Engineer: A phenylalanine on a target helix sits amid the greasy and charged side chains of this site. The target is a Sphingobacteriaceae protein of the gluconate 2-dehydrogenase subunit 3 family, possibly just one domain.

Its sequence is: MNRRGFIYRLAFIPPLVALQLNSCGVSKSDWELIHDFVRDVREIVLPSGDGIVMEHLHIENFVMTMLRDCFSPEDQKRFFEGQQALDTYCRKNYRNSFETLSKEQQKEIVLRLNTKDEDLGKEAVFLFSKVKAKIIQGFQQSELLMKDMGKYELVPGRYNGYYKIIA

The starting 86-residue minibinder is: MSLEELRKIYKVLLKRKEEVLKFFEENPNPNALEIADKFLEIAKKEGNEEAIKILEKLKEEAKKLGAKSKKGKIYEIGQFFYLFFN

A model of the two together, with the target as the first chain:
Amino acid sequence: MNRRGFIYRLAFIPPLVALQLNSCGVSKSDWELIHDFVRDVREIVLPSGDGIVMEHLHIENFVMTMLRDCFSPEDQKRFFEGQQALDTYCRKNYRNSFETLSKEQQKEIVLRLNTKDEDLGKEAVFLFSKVKAKIIQGFQQSELLMKDMGKYELVPGRYNGYYKIIA
Amino acid sequence: MSLEELRKIYKVLLKRKEEVLKFFEENPNPNALEIADKFLEIAKKEGNEEAIKILEKLKEEAKKLGAKSKKGKIYEIGQFFYLFFN
Repeated sequence: MNRRGFIYRLAFIPPLVALQLNSCGVSKSDWELIHDFVRDVREIVLPSGDGIVMEHLHIENFVMTMLRDCFSPEDQKRFFEGQQALDTYCRKNYRNSFETLSKEQQKEIVLRLNTKDEDLGKEAVFLFSKVKAKIIQGFQQSELLMKDMGKYELVPGRYNGYYKIIA
Repeated sequence: MSLEELRKIYKVLLKRKEEVLKFFEENPNPNALEIADKFLEIAKKEGNEEAIKILEKLKEEAKKLGAKSKKGKIYEIGQFFYLFFN
């Protein structure tokens, strides 16, 4: 049933509504794929060798917050395109997504992204550059947070919202 | 190795960032022992006893994996600083 008013209303829905739906409802897999990339890159850039620790999660969450809240929708579209381009490249050349590459292959790809090898895709290089910068920023900020915690006795409830509350 | 230990190495190498960059420029594909020796040289120049202790432990690990290997935590730390400073 094609009503003129129904078609007219859909035709004039502003891009802002579509952008909000894309941010919240396009796909959790878009932001989940970015999160997986951030985690894998963080491990390569800040290798620990140990299991996951709270500081690793803090850095990854900081990076995700920055990518979601401090970049334009146009830049965020470039993030998604970059992640897709990288996975397309990896599937063509390694028969695996970036996430499923071996650690040695992931390291090689990260080094090429860092040298701005556009064979991986311009938008993949763009995504990596922002992710790397925010990992470094998060790493530096987490040291400041750890020093501030050492200056105060930890009191439950006073410290909620930044770090795991200690018993 | 903890992030705190990595940060201690980072801070001492940052004081001689240009020397670290020159090392990688002159040695674009160094093995784990070459990285360990260079970072130890820098830590000793700075008199940073904590960084020296951490790097000596990582150098011993590198020797166990093979002196010319591109494996182990010191090799990964080398790739970190190549990425971080470039």

How do they meet?

Analyst: Every structure and binding change here is computed, not measured. That phenylalanine is the target's Phe139. The binder's first helix rests Arg7 and Tyr10 against it, while Arg7 and Lys11 form salt bridges with the target's Glu55 and Glu143, respectively. The binder's fifth helix lays Phe80, Leu83 and Phe84 on a hydrophobic patch that includes Val45, Leu46, Val110 and Ile136.

Engineer: Call the best design so far the template, with every swap made in the binder. Is binding predicted to improve with phenylalanine 81 to methionine plus phenylalanine 84 to leucine?

Analyst: Yes, it improves, and this becomes the template. Position 81 makes no steady contact either way, and Leu84 lies against the target's Ile136 as the ring did. Elsewhere, the binder's Leu6 gains contact with Pro47, while its Glu76 loses a salt bridge to Lys107. Slimmer side chains may let the fifth helix settle, but neither swap can take the credit alone.

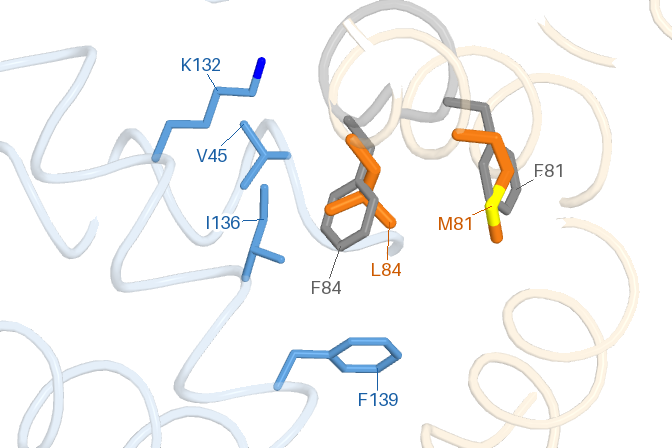
Phenylalanine 84 to leucine and phenylalanine 81 to methionine, with old side chains gray, new ones orange, and target residues including Ile136 and Phe139 blue. In every panel, a dashed line is a polar contact in that particular model; the text follows the consensus of the predictions, so the two can differ.

Engineer: With tyrosine 10 to lysine and lysine 11 to arginine, is the design expected to bind less well?

Analyst: Yes, less well, and the model cannot place it reliably. Tyr10 covers the target's Phe139 and hydrogen-bonds to Gln140. Arginine could in principle keep Lys11's salt bridge to Glu143, so I suspect the missing ring, though the swaps are not separated.

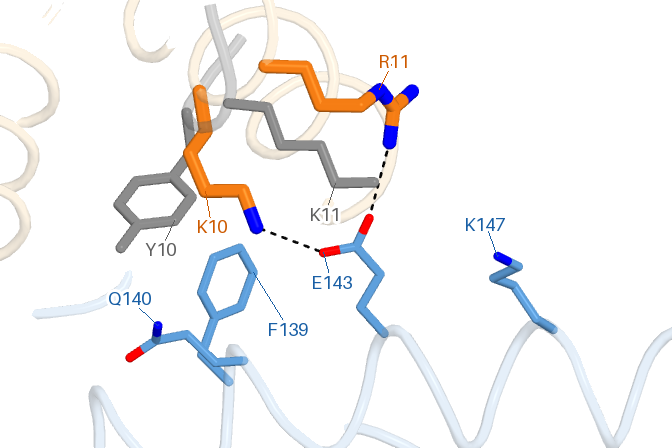
Tyrosine 10 to lysine and lysine 11 to arginine, with the target's Phe139, Gln140 and Glu143.

Engineer: Does leucine 14 to glutamate tend to improve or spoil predicted binding?

Analyst: It seems to do neither, so the template stays. Leu14, on the first helix, has no steady target contact, and glutamate only grazes the target's Gln140.

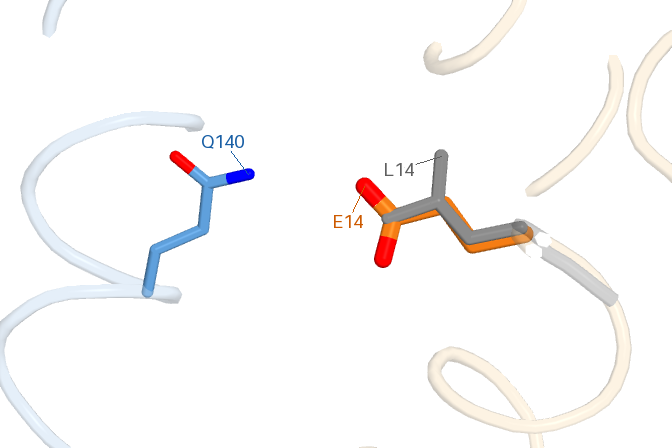
Leucine 14 to glutamate, with the target's Gln140.

Engineer: Where does leucine 84 to lysine land relative to the template?

Analyst: Far below it in the predictions, with no dependable placement. Leu84 meets the target's Ile136 with plain hydrocarbon. Lysine probably pays dearly to bring a charge into that greasy spot, with the target's positive Lys132 nearby.

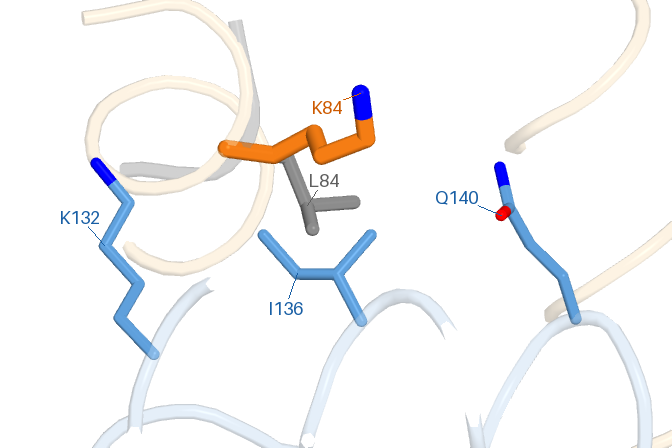
Leucine 84 to lysine, with the target's Lys132, Ile136 and Gln140.

Engineer: Could leucine 14 to glutamate together with phenylalanine 80 to glutamine give a tighter hold?

Analyst: Yes, a tighter predicted hold, and both carry forward. Glu14 now hydrogen-bonds to the target's Gln140. Phe80 touches Val45, Leu46, Pro47 and Phe139, whereas Gln80 keeps only Pro47, so touching more need not mean fitting better. Since Glu14 alone changes little, the gain seems to need Gln80, by itself or in combination.

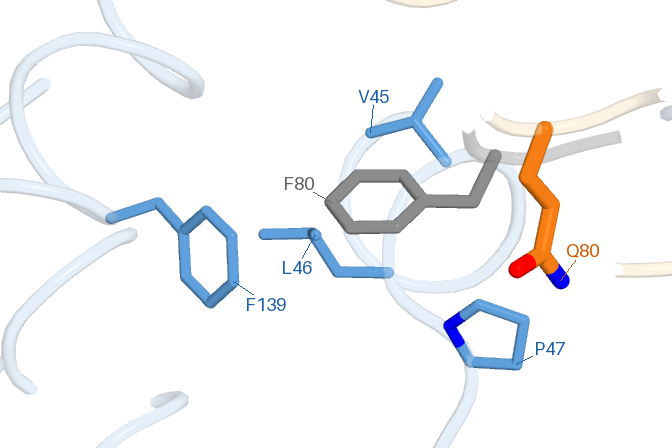
Phenylalanine 80 to glutamine, with the target's Val45, Leu46, Pro47 and Phe139.

Engineer: Is glutamine 80 to leucine modelled to bind more or less avidly?

Analyst: About equally, so Gln80 stays. Leucine keeps the target's Pro47 and adds Val45. Polar and greasy side chains of similar size fare alike, which suggests size matters more than polarity here.

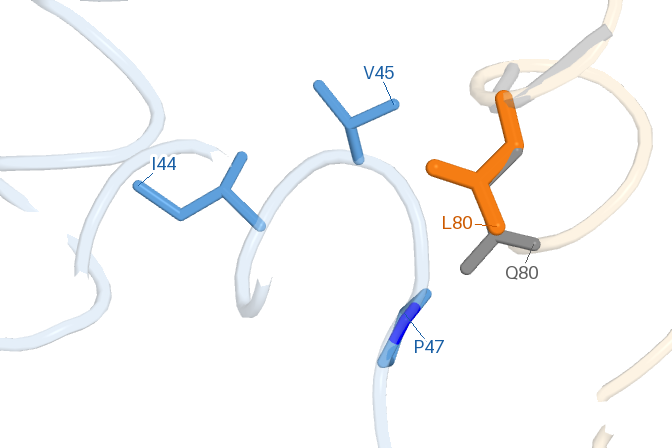
Glutamine 80 to leucine, with the target's Ile44, Val45 and Pro47.

Engineer: Does the binder bind better with isoleucine 74 to alanine?

Analyst: Yes, the prediction is better, making this the template. Neither residue at this fifth-helix position contacts the target steadily. The binder's Tyr10 gains a hydrogen bond to Gln140, while its Leu83 loses Val45. A shift in how the binder's helices pack is possible, but the contacts don't establish a cause.

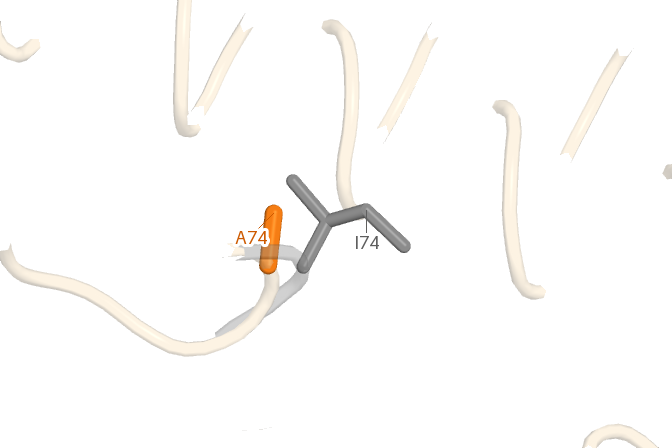
Isoleucine 74 to alanine, with no target residue close enough to draw.

Engineer: Does the design with leucine 33 to glutamate bind less well than the template?

Analyst: Yes, it is expected to, and the swap is dropped. Position 33, on the third helix, has no steady target contact before or after, yet Tyr10 loses its hydrogen bond to the target's Gln140. The new charge may unsettle the binder's own packing.

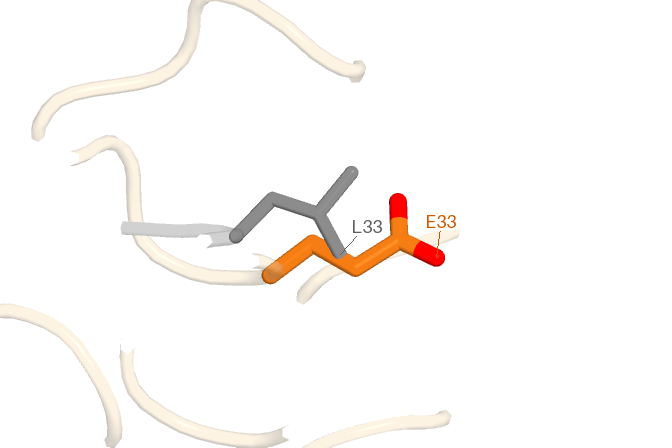
Leucine 33 to glutamate, with no target residue within drawing range.

Engineer: Would phenylalanine 85 to leucine help or hurt?

Analyst: Neither, by the model, so Phe85 remains. Although it adjoins the binder's Leu84, neither side chain here engages the target steadily.

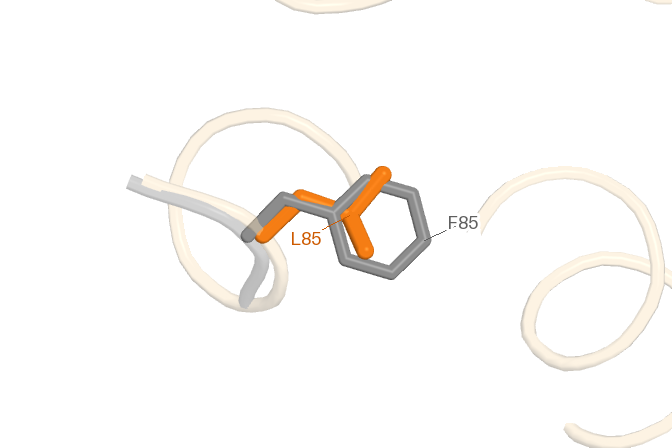
Phenylalanine 85 to leucine, with no target residue near enough to show.

Engineer: Where do leucine 83 to glutamate and asparagine 86 to glutamine put the design?

Analyst: Far below the template in predicted binding, with its position on the target uncertain. Leu83 nestles against the target's Val110, Leu111 and Asn114, and its backbone hydrogen-bonds to Lys132. The terminal Asn86 merely brushes Asn114 and Lys132. A carboxylate among hydrophobic residues is the likelier problem, though neither swap appears alone.

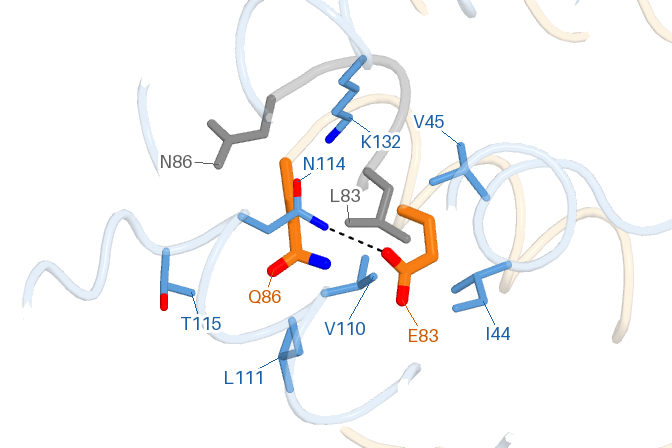
Leucine 83 to glutamate and asparagine 86 to glutamine, with the target's Val110, Leu111, Asn114 and Lys132.

Engineer: Could glutamine 80 to tryptophan tighten the hold?

Analyst: No, the computed hold is far looser. Tryptophan still touches the target's Pro47, but the binder's Leu6 loses Leu46, and Tyr10 and Glu14 lose their hydrogen bonds to Gln140. The bulky ring may lever the first helix out of place, which fits the gain when Phe80 is replaced.

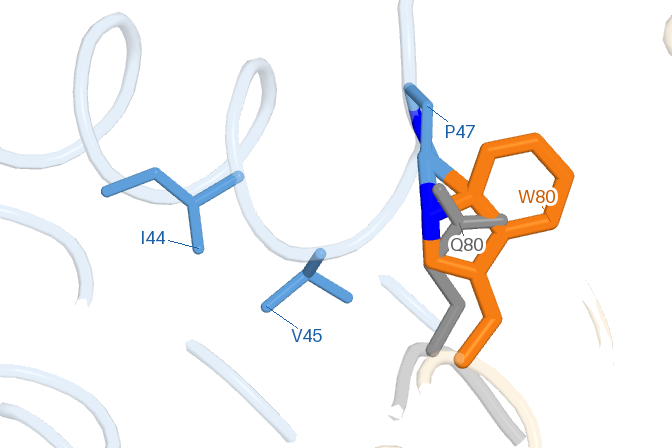
Glutamine 80 to tryptophan, with the target's Ile44, Val45 and Pro47.

Engineer: With isoleucine 77 to valine and glutamine 79 to glutamate, is binding more or less avid?

Analyst: Equally avid in the model, so neither is kept. Position 77 makes no steady contact in either form. Gln79 skims the target's Lys107 and Leu111, whereas Glu79 forms a salt bridge with Lys107. The binder's Tyr82 also reaches Leu111, but its Glu14 loses the hydrogen bond to Gln140. Gains and losses may cancel, and exposed salt bridges often add little.

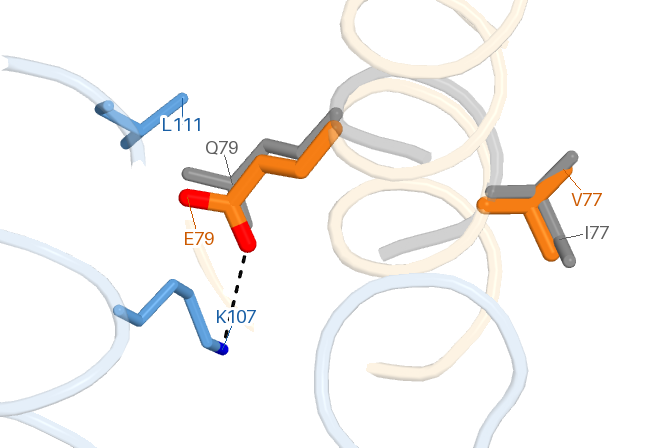
Glutamine 79 to glutamate and isoleucine 77 to valine, with the target's Lys107 and Leu111.

Engineer: Is binding better with leucine 3 to lysine plus tyrosine 10 to histidine?

Analyst: No, it is predicted to be far worse, and no convincing arrangement emerges. Leu3 fits among the target's Leu46, Glu55, His56 and Phe139, while Tyr10 lies on Phe139 and hydrogen-bonds to Gln140. A charged lysine and a smaller, more polar ring plausibly strip hydrophobic cover from Phe139, but the blame cannot be divided.

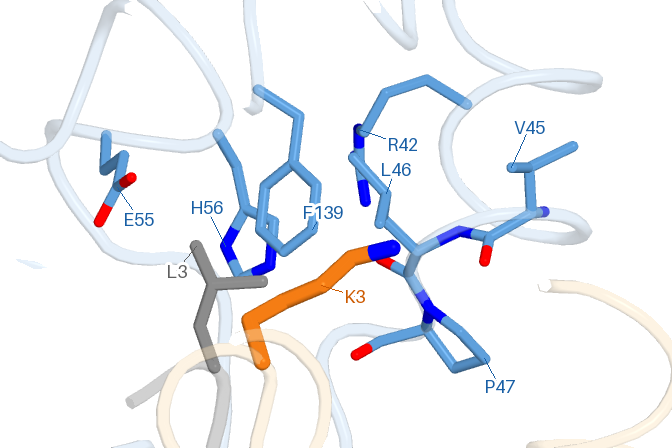
Leucine 3 to lysine, laid onto the earlier design's pose, with the target's Leu46, Glu55, His56 and Phe139.

Engineer: Does glutamate 25 to lysine bind less well?

Analyst: No, just as well by prediction, and the template is unchanged. This second-helix position has no steady target contact with either charge.

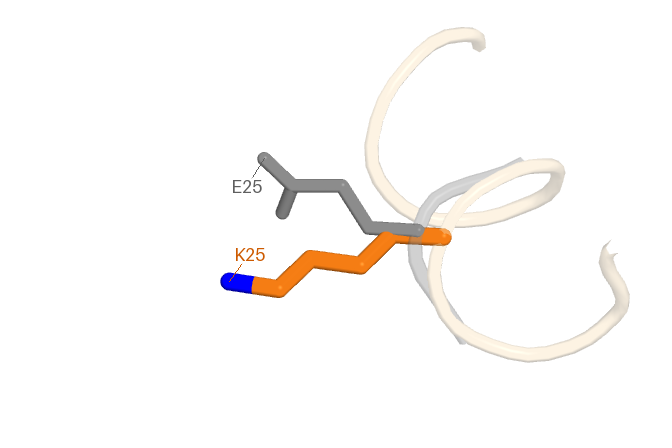
Glutamate 25 to lysine, with no target residue close enough to appear.

Engineer: Does leucine 84 to methionine tend to improve or spoil binding?

Analyst: It tends to improve predicted binding, and it is kept. Methionine touches the target's Val45, Leu46 and Ile136, just as leucine does. The binder's Gln80 gains a hydrogen bond to Val45's backbone, and its Leu83 regains Val45. Meanwhile its Leu6 loses Leu46, and Tyr10 and Glu14 lose their hydrogen bonds to Gln140. A flexible, uncharged chain may seat the fifth helix well enough to outweigh those losses.

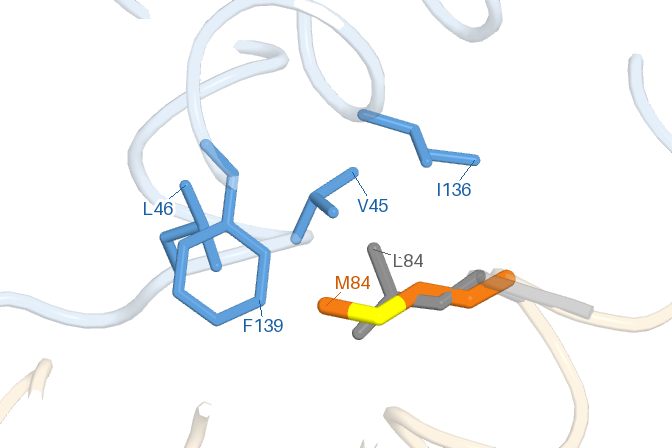
Leucine 84 to methionine, with the target's Val45, Leu46, Ile136 and Phe139.

Engineer: Which design is best overall?

Analyst: That one, carrying Glu14, Ala74, Gln80, Met81 and Met84. It has a confidently modelled interface and is predicted to bind far better than the start.

Its sequence is: MSLEELRKIYKVLEKRKEEVLKFFEENPNPNALEIADKFLEIAKKEGNEEAIKILEKLKEEAKKLGAKSKKGKAYEIGQQMYLMFN

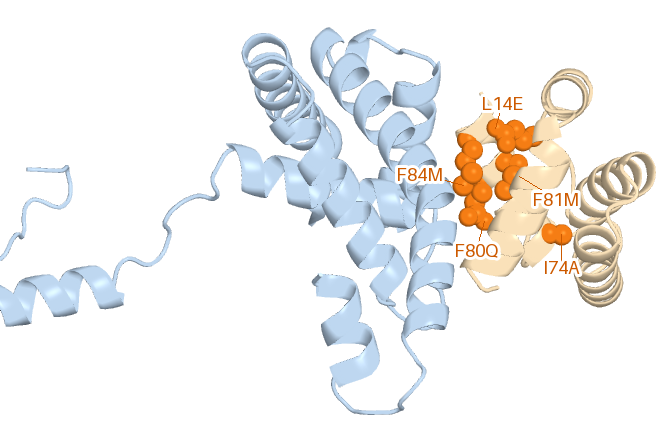
The final complex, with the target pale blue, the binder pale orange, and side chains that differ from the start as orange spheres.

Engineer: So what does this target want from a binder?

Analyst: On the first helix, the predictions favor keeping hydrophobic Leu3 and aromatic Tyr10 around the target's Phe139, though each is changed only alongside another swap. Positive Arg7 and Lys11 pair with the target's Glu55 and Glu143 in both the starting and final designs. Hydrogen bonds to Gln140 appear dispensable.

On the fifth helix, they favor leucine at 83 against the target's Val110, methionine at 84 against Val45, Leu46 and Ile136, and a medium-sized glutamine or leucine at 80 beside Pro47. Away from the interface, they favor alanine at 74 and keeping leucine at 33. They argue against bulky rings at 80, lysine at 84, and probably charges at 3, 10 and 83.